# Side-chain swaps in a thioredoxin minibinder

The target is thioredoxin from an Alphaproteobacteria bacterium: MKVINDGEFAAEIQNSDVPVLVDFFAEWCSPCRQLTPVLEEVSNELGGKLKVVKMNIDDSPETPTNFGVRGIPTLIMFKNGEAVATHTGAMTKSKLTAWLNEQLD

The starting design is an 80-residue minibinder: EEIEEEEFEEYGEEERDSIEKAEKAGYRILLKAAVKGEPEETEEILERLKKKYNLPKNAIFMPDYDEDDGIILMVILERR

Predicted complex (target, then binder):
């Protein structure tokens, strides 16, 4: 999954033909590391219905501030450039799949 | 209800690594708590902790879950 920075964020959201899920993380965050492989599995199973990117809150502090991100991991889904759903905390694969399906259809 | 910081060390073994790395990255740990609750209660519990301990509005939190015991592990930190 691609790690993007504050300078890349707007383009990644605006230029996507599919919804974009942003995973806000930090290198030190154990539950963030636990979420990554789960996210990869679900992303692969969705097969291009969803673009998933990650943002490191320590390297790119502007975007999380702008969207009120105070917890990690935080997932924000963007549709047509607009934040439409937020979840804070790691999730199991089944919970993540259900949450994403609620947002995608 | 809430479980004190002493009991956090019993439940928060994996969080210990995150805390150490966060401190090396320049964070200050404001609170370590183990609180009885379901994951869906995370934000409610965070707001209670922020009020109880008068935590800064810009504090960052890292929730984790011990679902076997019904415990939410909360590390609340501040970027220096």
């Amino acid at each position: 999954m691609k790690v993007i920075n504050d300078g890349e964020f707007a383009a990644e959201i605006q230029n996507s033909d599919v919804p974009v899920l942003v995973d806000f993380f930090a290198e030190w965050c154990s539950p963030c590391r636990q979420l990554t492989p789960v996210l990869e599995e679900v992303s692969n199973e969705l097969g291009g219905k969803l673009k998933v990117v990650k943002m490191n809150i320590d390297d790119s502090p502007e975007t999380p501030t702008n969207f009120g991100v105070r917890g990690i991991p935080t997932l924000i889904m963007f549709k047509n450039g607009e934040a439409v759903a937020t979840h804070t905390g790691a999730m199991t694969k089944s919970k993540l799949t259900a949450w994403l399906n609620e947002q995608l259809d | 209800e809430e479980i004190e910081e002493e009991e956090f060390e019993e439940y928060g073994e994996e969080e210990r690594d995150s805390i150490e790395k966060a401190e090396k990255a320049g964070y200050r740990i404001l609170l370590k708590a183990a609180v009885k609750g379901e994951p869906e209660e995370t934000e409610e519990i965070l707001e209670r902790l922020k009020k109880k301990y008068n935590l800064p509005k810009n504090a960052i939190f890292m929730p984790d879950y011990d679902e076997d015991d019904g415990i939410i592990l909360m590390v609340i930190l501040e970027r220096r």

The site centers on the target's Trp28, Cys29, Ser30 and Pro31, together with its loop from Arg70 to Ile72. The binder's first helix lies against the tryptophan, while its second strand forms backbone hydrogen bonds with the loop. The target's Arg33, Asp58 and Lys95 offer charged partners nearby.

All structures and binding effects here are model predictions, and experiments might show something different. Each trial alters the template, meaning the best design so far, and is compared with it. Residues belong to the binder unless identified as the target's.

## Trial 1

Phe61Tyr/Tyr65Glu/Arg79Gln is strongly disfavored by the calculation. On the second strand, Tyr61 keeps the phenylalanine's contacts, but Glu65 leaves the target's Thr88–Ala90 stretch, which the tyrosine brushed. On the third strand, Arg79 hydrogen-bonded to the backbone of target Ile57 and Asp58, whereas the shorter, neutral glutamine only grazes the aspartate.

Asp64 also loses target Pro31, and Glu67 its salt bridge to target Lys95. New bridges from Glu43 and Glu47 to target Arg70 apparently cannot compensate.

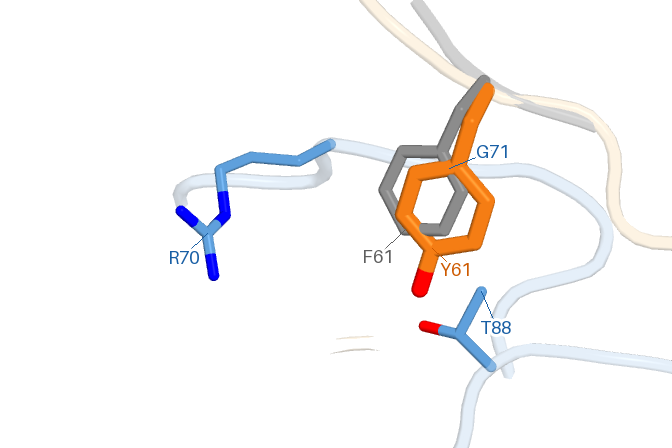
Phe61Tyr beside target Arg70, Gly71 and Thr88, with the old side chain gray, the new one orange and target residues blue. The close-ups each come from a single predicted structure, whose polar contacts are dashed; the text counts only contacts that most of the models share.

## Trial 2

With Ala22Glu/Leu77Glu, predicted affinity decreases sharply. Ala22 in the first helix and Leu77 in the third strand both pack against target Trp28. The variant has no reliable predicted placement, so its contacts cannot be read. Burying carboxylates against a largely nonpolar indole ring is a plausible cause.

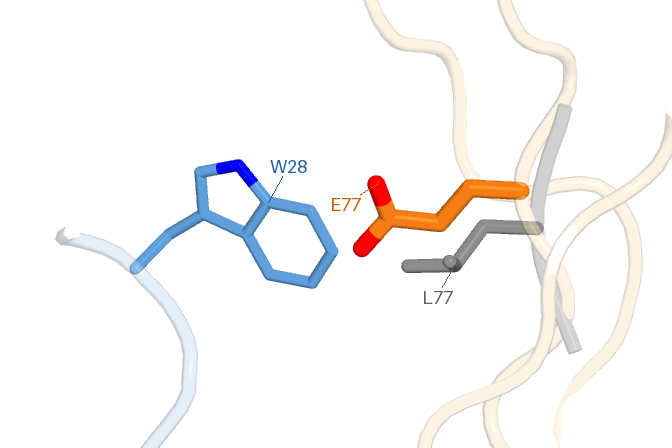
Leu77Glu beside target Trp28.

## Trial 3

Glu15Leu/Lys21Glu/Ile60Met is expected to be a stronger binder. In the first helix, Leu15 rests on target Pro31, where the glutamate had no steady contact. Glu21 still packs on target Trp28 but replaces the lysine's like-charge approach to target Arg33 with a salt bridge. On the second strand, flexible Met60 extends the isoleucine's contact with target Arg70 to the target's Ile57 and Gly71.

Pro63 gains packing on target Thr88, while Glu14, Asp17 and Arg79 lose polar contacts. Better packing and charge matching probably outweigh these losses, though no swap can be credited alone. This design becomes the template.

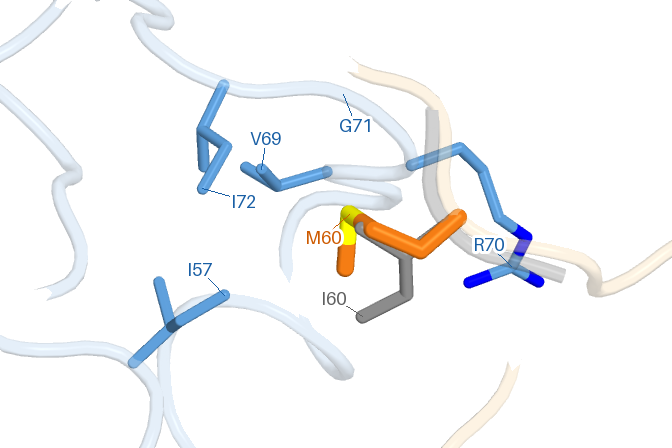
Ile60Met beside target Ile57 and the Val69–Ile72 loop.

## Trial 4

The calculation disfavors Phe61Leu/Asp64Glu/Ile72Phe. Leu61 preserves the backbone hydrogen bonds to target Arg70 and Ile72 but loses the ring's packing on target Arg70, Gly71 and Thr88. Glu64 gives up the aspartate's contact with target Pro31, and binder position 72 has no steady contact either way. Strand pairing seems to need side-chain packing to support it.

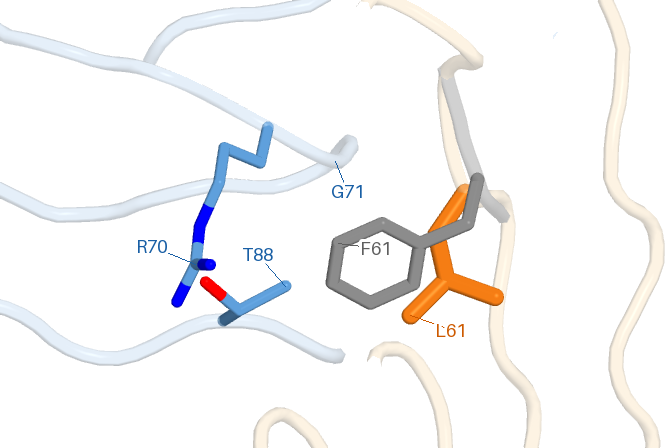
Phe61Leu beside target Arg70, Gly71 and Thr88.

## Trial 5

Ala22Phe/Met60Asp is expected to be a much weaker binder. Phe22 still meets target Trp28, but Tyr27 loses its packing on target Asp58. Asp60 abandons the methionine's broad contact and only skims target Arg70, forming no salt bridge despite the opposite charges. This position probably needs nonpolar reach more than charge, although the bulk of Phe22 may also matter.

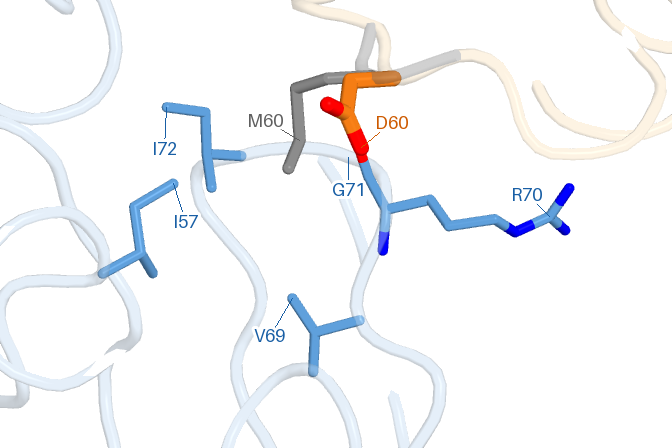
Met60Asp beside target Ile57 and the Val69–Ile72 loop.

## Trial 6

Predicted affinity decreases greatly with Pro39Ala/Tyr65Leu/Glu67Ile. In the loop after the second strand, uncharged Ile67 cannot keep the salt bridge to target Lys95, and Ala39 in the second helix loses a faint contact with that lysine. Leu65 only brushes target Ala90, whereas the tyrosine packed on target Gly89. Leu15 and Asp64 also leave target Pro31, suggesting that the disturbance spreads across the interface.

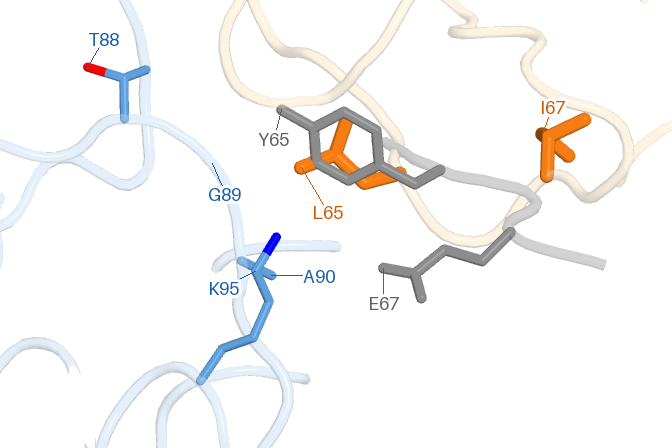
Tyr65Leu and Glu67Ile near target Thr88, Gly89, Ala90 and Lys95.

## Trial 7

Ser18Tyr/Tyr65Ile is heavily disfavored by the calculation. Ser18, in the first helix, hydrogen-bonds to the backbone of target Trp28 and Ser30. Tyrosine trades those bonds for packing on the same residues and target Arg33. Ile65 loses target Gly89, and Leu15 loses target Pro31. A small hydroxyl side chain may fit this stretch of backbone more closely than a ring can.

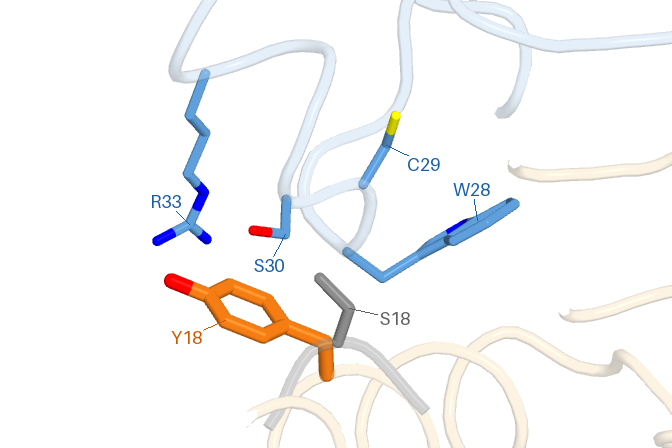
Ser18Tyr beside target Trp28, Cys29, Ser30 and Arg33.

## Trial 8

Leu15Phe/Ala22Gln/Phe61His is expected to be a weaker binder. Phe15 fails to keep the leucine's contact with target Pro31, while Gln22 stays against target Trp28. His61 retains the strand pairing and adds a hydrogen bond to the backbone of target Arg70, but stops packing on that residue and target Thr88. Ser18 also loses its bond to target Ser30. The new polar contact apparently does not repay these losses.

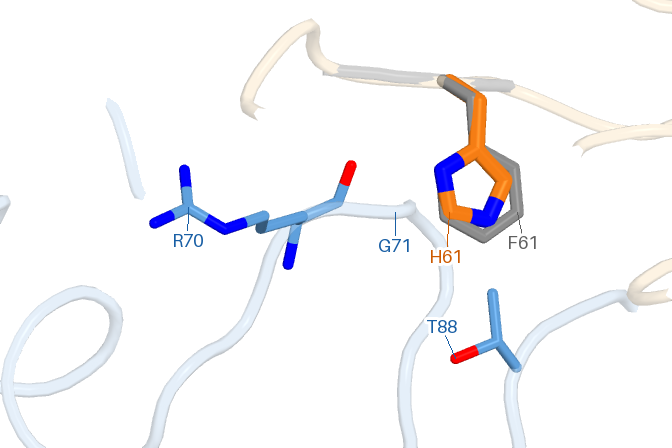
Phe61His beside target Arg70, Gly71 and Thr88.

## Trial 9

With Tyr53His/Lys57Ser, predicted affinity increases. Position 53, in the second helix, has no steady target contact before or after, and loop position 57 only grazes target Arg70 in both designs. Elsewhere, Arg79 regains a hydrogen bond to the backbone of target Asp58.

Removing a positive charge near the target's arginine may help, but the contacts do not clearly explain the gain. Both swaps are carried into the new template.

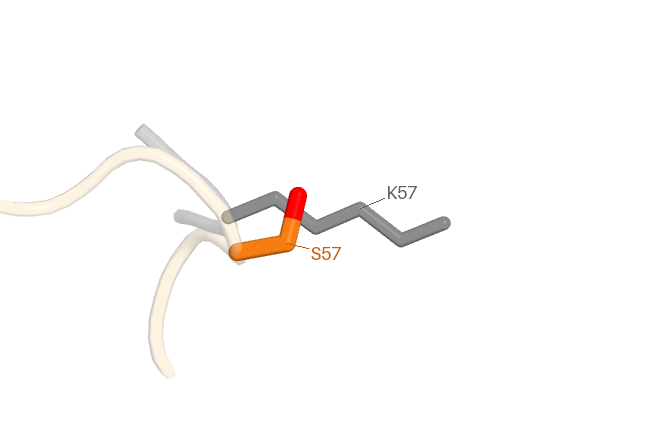
Lys57Ser, with no target residue close enough to be drawn.

## Trial 10

Lys32Arg/Thr42Pro/Leu46Phe is disfavored by the calculation. None of the original residues contacts the target steadily. Arg32, on the first strand, still does not, while in the second helix Pro42 brushes target Thr88 and Phe46 packs on target Arg70. These additions do not account for the decline. Proline lacks a backbone NH and may strain the helix.

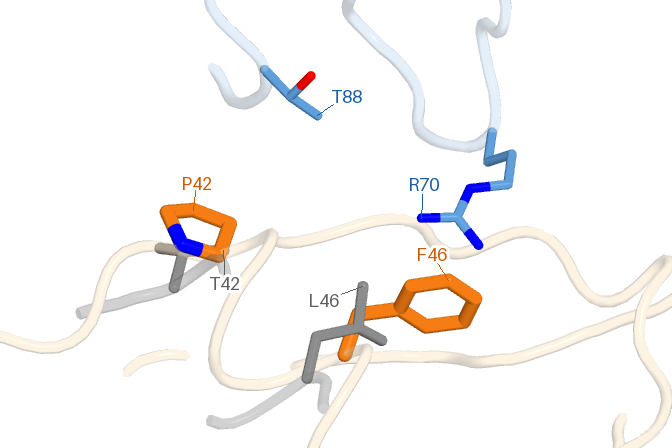
Leu46Phe and Thr42Pro near target Arg70 and Thr88.

## Trial 11

Ala25Gln/Pro39Gln/Leu77Phe brings a large decrease in predicted affinity. Gln39 turns the proline's faint contact into hydrogen bonds with target Lys95 and the backbone of target Ala90. Gln25 and Phe77 meet target Trp28 much as their predecessors did.

However, Glu21 loses its salt bridge to target Arg33, and Arg79 its packing on target Asp58. Larger residues around the tryptophan may displace their neighbors.

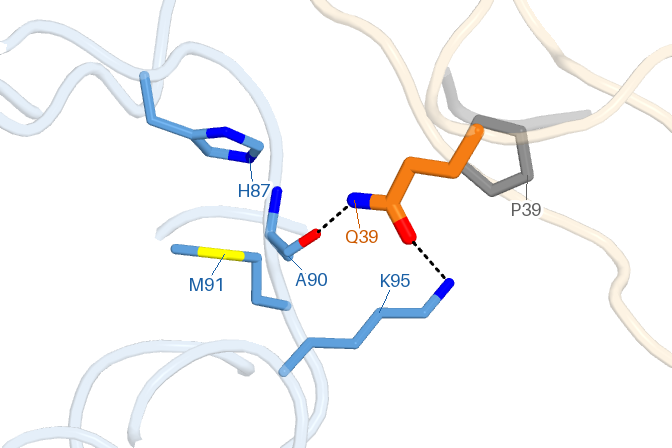
Pro39Gln beside target His87, Ala90, Met91 and Lys95.

## Trial 12

Leu15Ile/Ser18His is expected to be a far weaker binder. Isoleucine, which branches closer to the backbone than leucine, loses target Pro31 and only skims target Ser30. His18 keeps the hydrogen bond to target Trp28 but loses the one to target Ser30, packing on that residue and target Arg33 instead. Both positions appear sensitive to shape, though their effects cannot be separated.

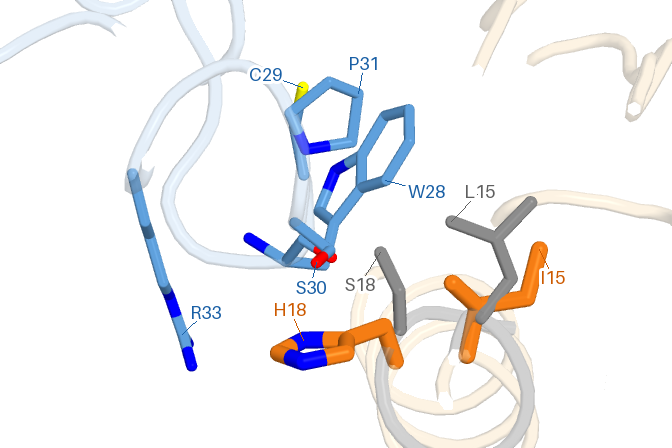
Ser18His and Leu15Ile beside the target's Trp28–Pro31 segment and Arg33.

## Trial 13

The calculation strongly disfavors Glu21Val/Ala22Leu/Arg79Lys. Val21 and Leu22 both still pack on target Trp28, but valine cannot form the salt bridge to target Arg33. Lys79 keeps the bridge to target Asp58 while losing the arginine's backbone hydrogen bond and packing there. Arginine's broad guanidinium group probably supplies something that charge alone cannot.

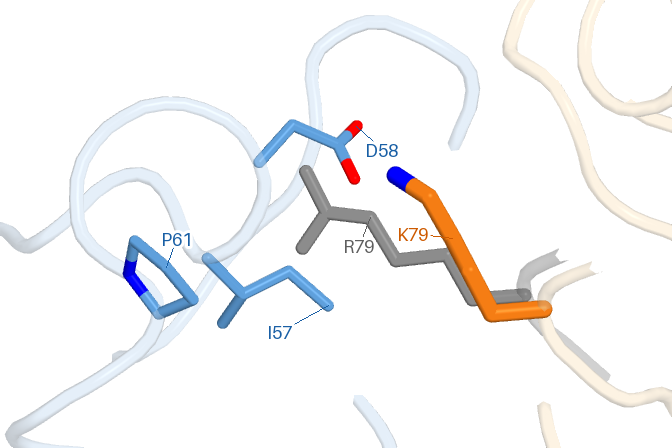
Arg79Lys beside target Ile57, Asp58 and Pro61.

## Trial 14

Predicted affinity decreases with Asn54Gly/Tyr65Phe. Loop position 54 has no steady target contact in either form. Phe65 packs on target Gly89, which the tyrosine in this template only brushes, so the contacts leave the result unexplained. A more flexible glycine loop or the missing tyrosine hydroxyl could be responsible.

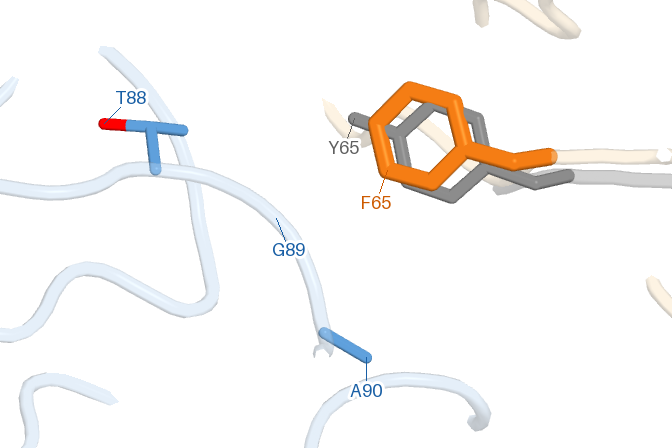
Tyr65Phe beside target Thr88, Gly89 and Ala90.

## Trial 15

Leu46Phe/Pro63Val leaves predicted affinity essentially unchanged, and the template stays. Unlike proline, Val63 has a backbone NH, and it extends the strand pairing with a hydrogen bond to target Ile72. Phe46 packs on target Arg70, while Met60 leaves that arginine and gains target Ile72. Glu43 adds a hydrogen bond to target Thr88. The rearranged contacts seem to offer no net benefit.

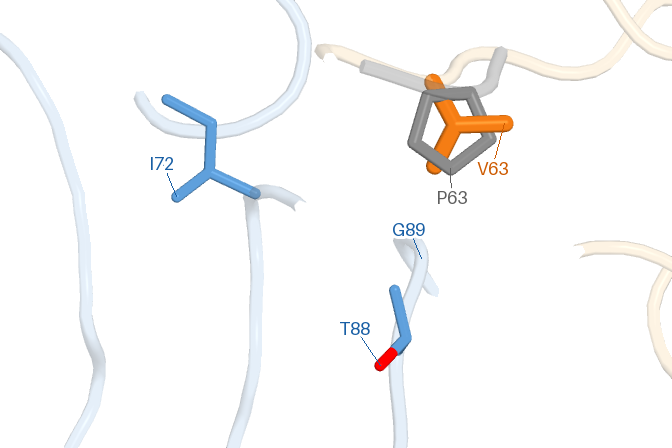
Pro63Val beside target Ile72, Thr88 and Gly89.

## Trial 16

Glu1Asn/Pro63Val is expected to be a weaker binder. Val63 again hydrogen-bonds to target Ile72 and now packs on target Thr88, both of which the proline only grazed. The terminal residue has no steady target contact either way. These contacts do not explain the decline, and neither trial containing Val63 shows an advantage from the added bond.

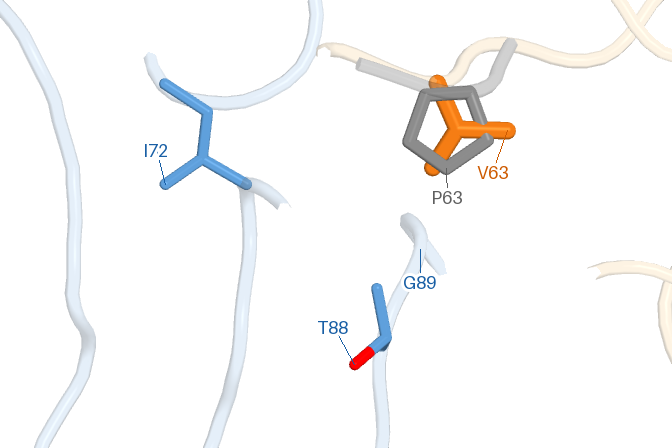
Pro63Val near target Ile72, Thr88 and Gly89.

## The resulting design

The best design overall comes from trial 9 and combines Glu15Leu/Lys21Glu/Ile60Met with Tyr53His/Lys57Ser. It has a confidently predicted interface and is expected to be a much stronger binder than the starting design.

Its sequence is: EEIEEEEFEEYGEELRDSIEEAEKAGYRILLKAAVKGEPEETEEILERLKKKHNLPSNAMFMPDYDEDDGIILMVILERR

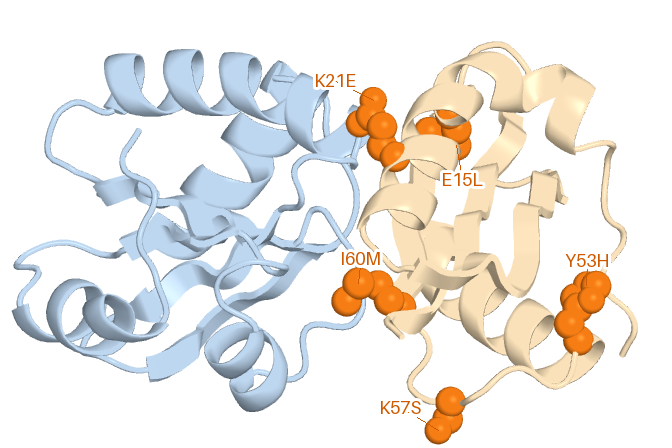
The whole final complex, with the target pale blue, the binder pale orange and side chains that differ from the start as orange spheres.

## What this target wants

Because the swaps came in groups, preferences at single positions are inferences. The predictions favor a close, largely nonpolar fit around target Trp28, built from small Ala22, Tyr27, Met62 and Leu77. Leu15, Met62 and Asp64 cover target Pro31, and Ser18 offers a compact hydroxyl to the neighboring target backbone. Along the target's Arg70–Ile72 loop, they favor strand pairing supported by long, nonpolar Met60 and aromatic Phe61.

Around the edge, they favor complementary charges: Glu21 for target Arg33, Glu40 and Glu67 for target Lys95, and Arg79 for target Asp58. Every design that replaced Tyr65 was also disfavored, although that residue's contacts are light.

The predictions argue against acidic or bulkier residues at positions 22 and 77, rings at 18, a short charged residue at 60, and swaps that sacrifice the packing of Phe61 or the edge salt bridges. An added contact does not by itself imply higher predicted affinity, especially when established contacts are lost with it.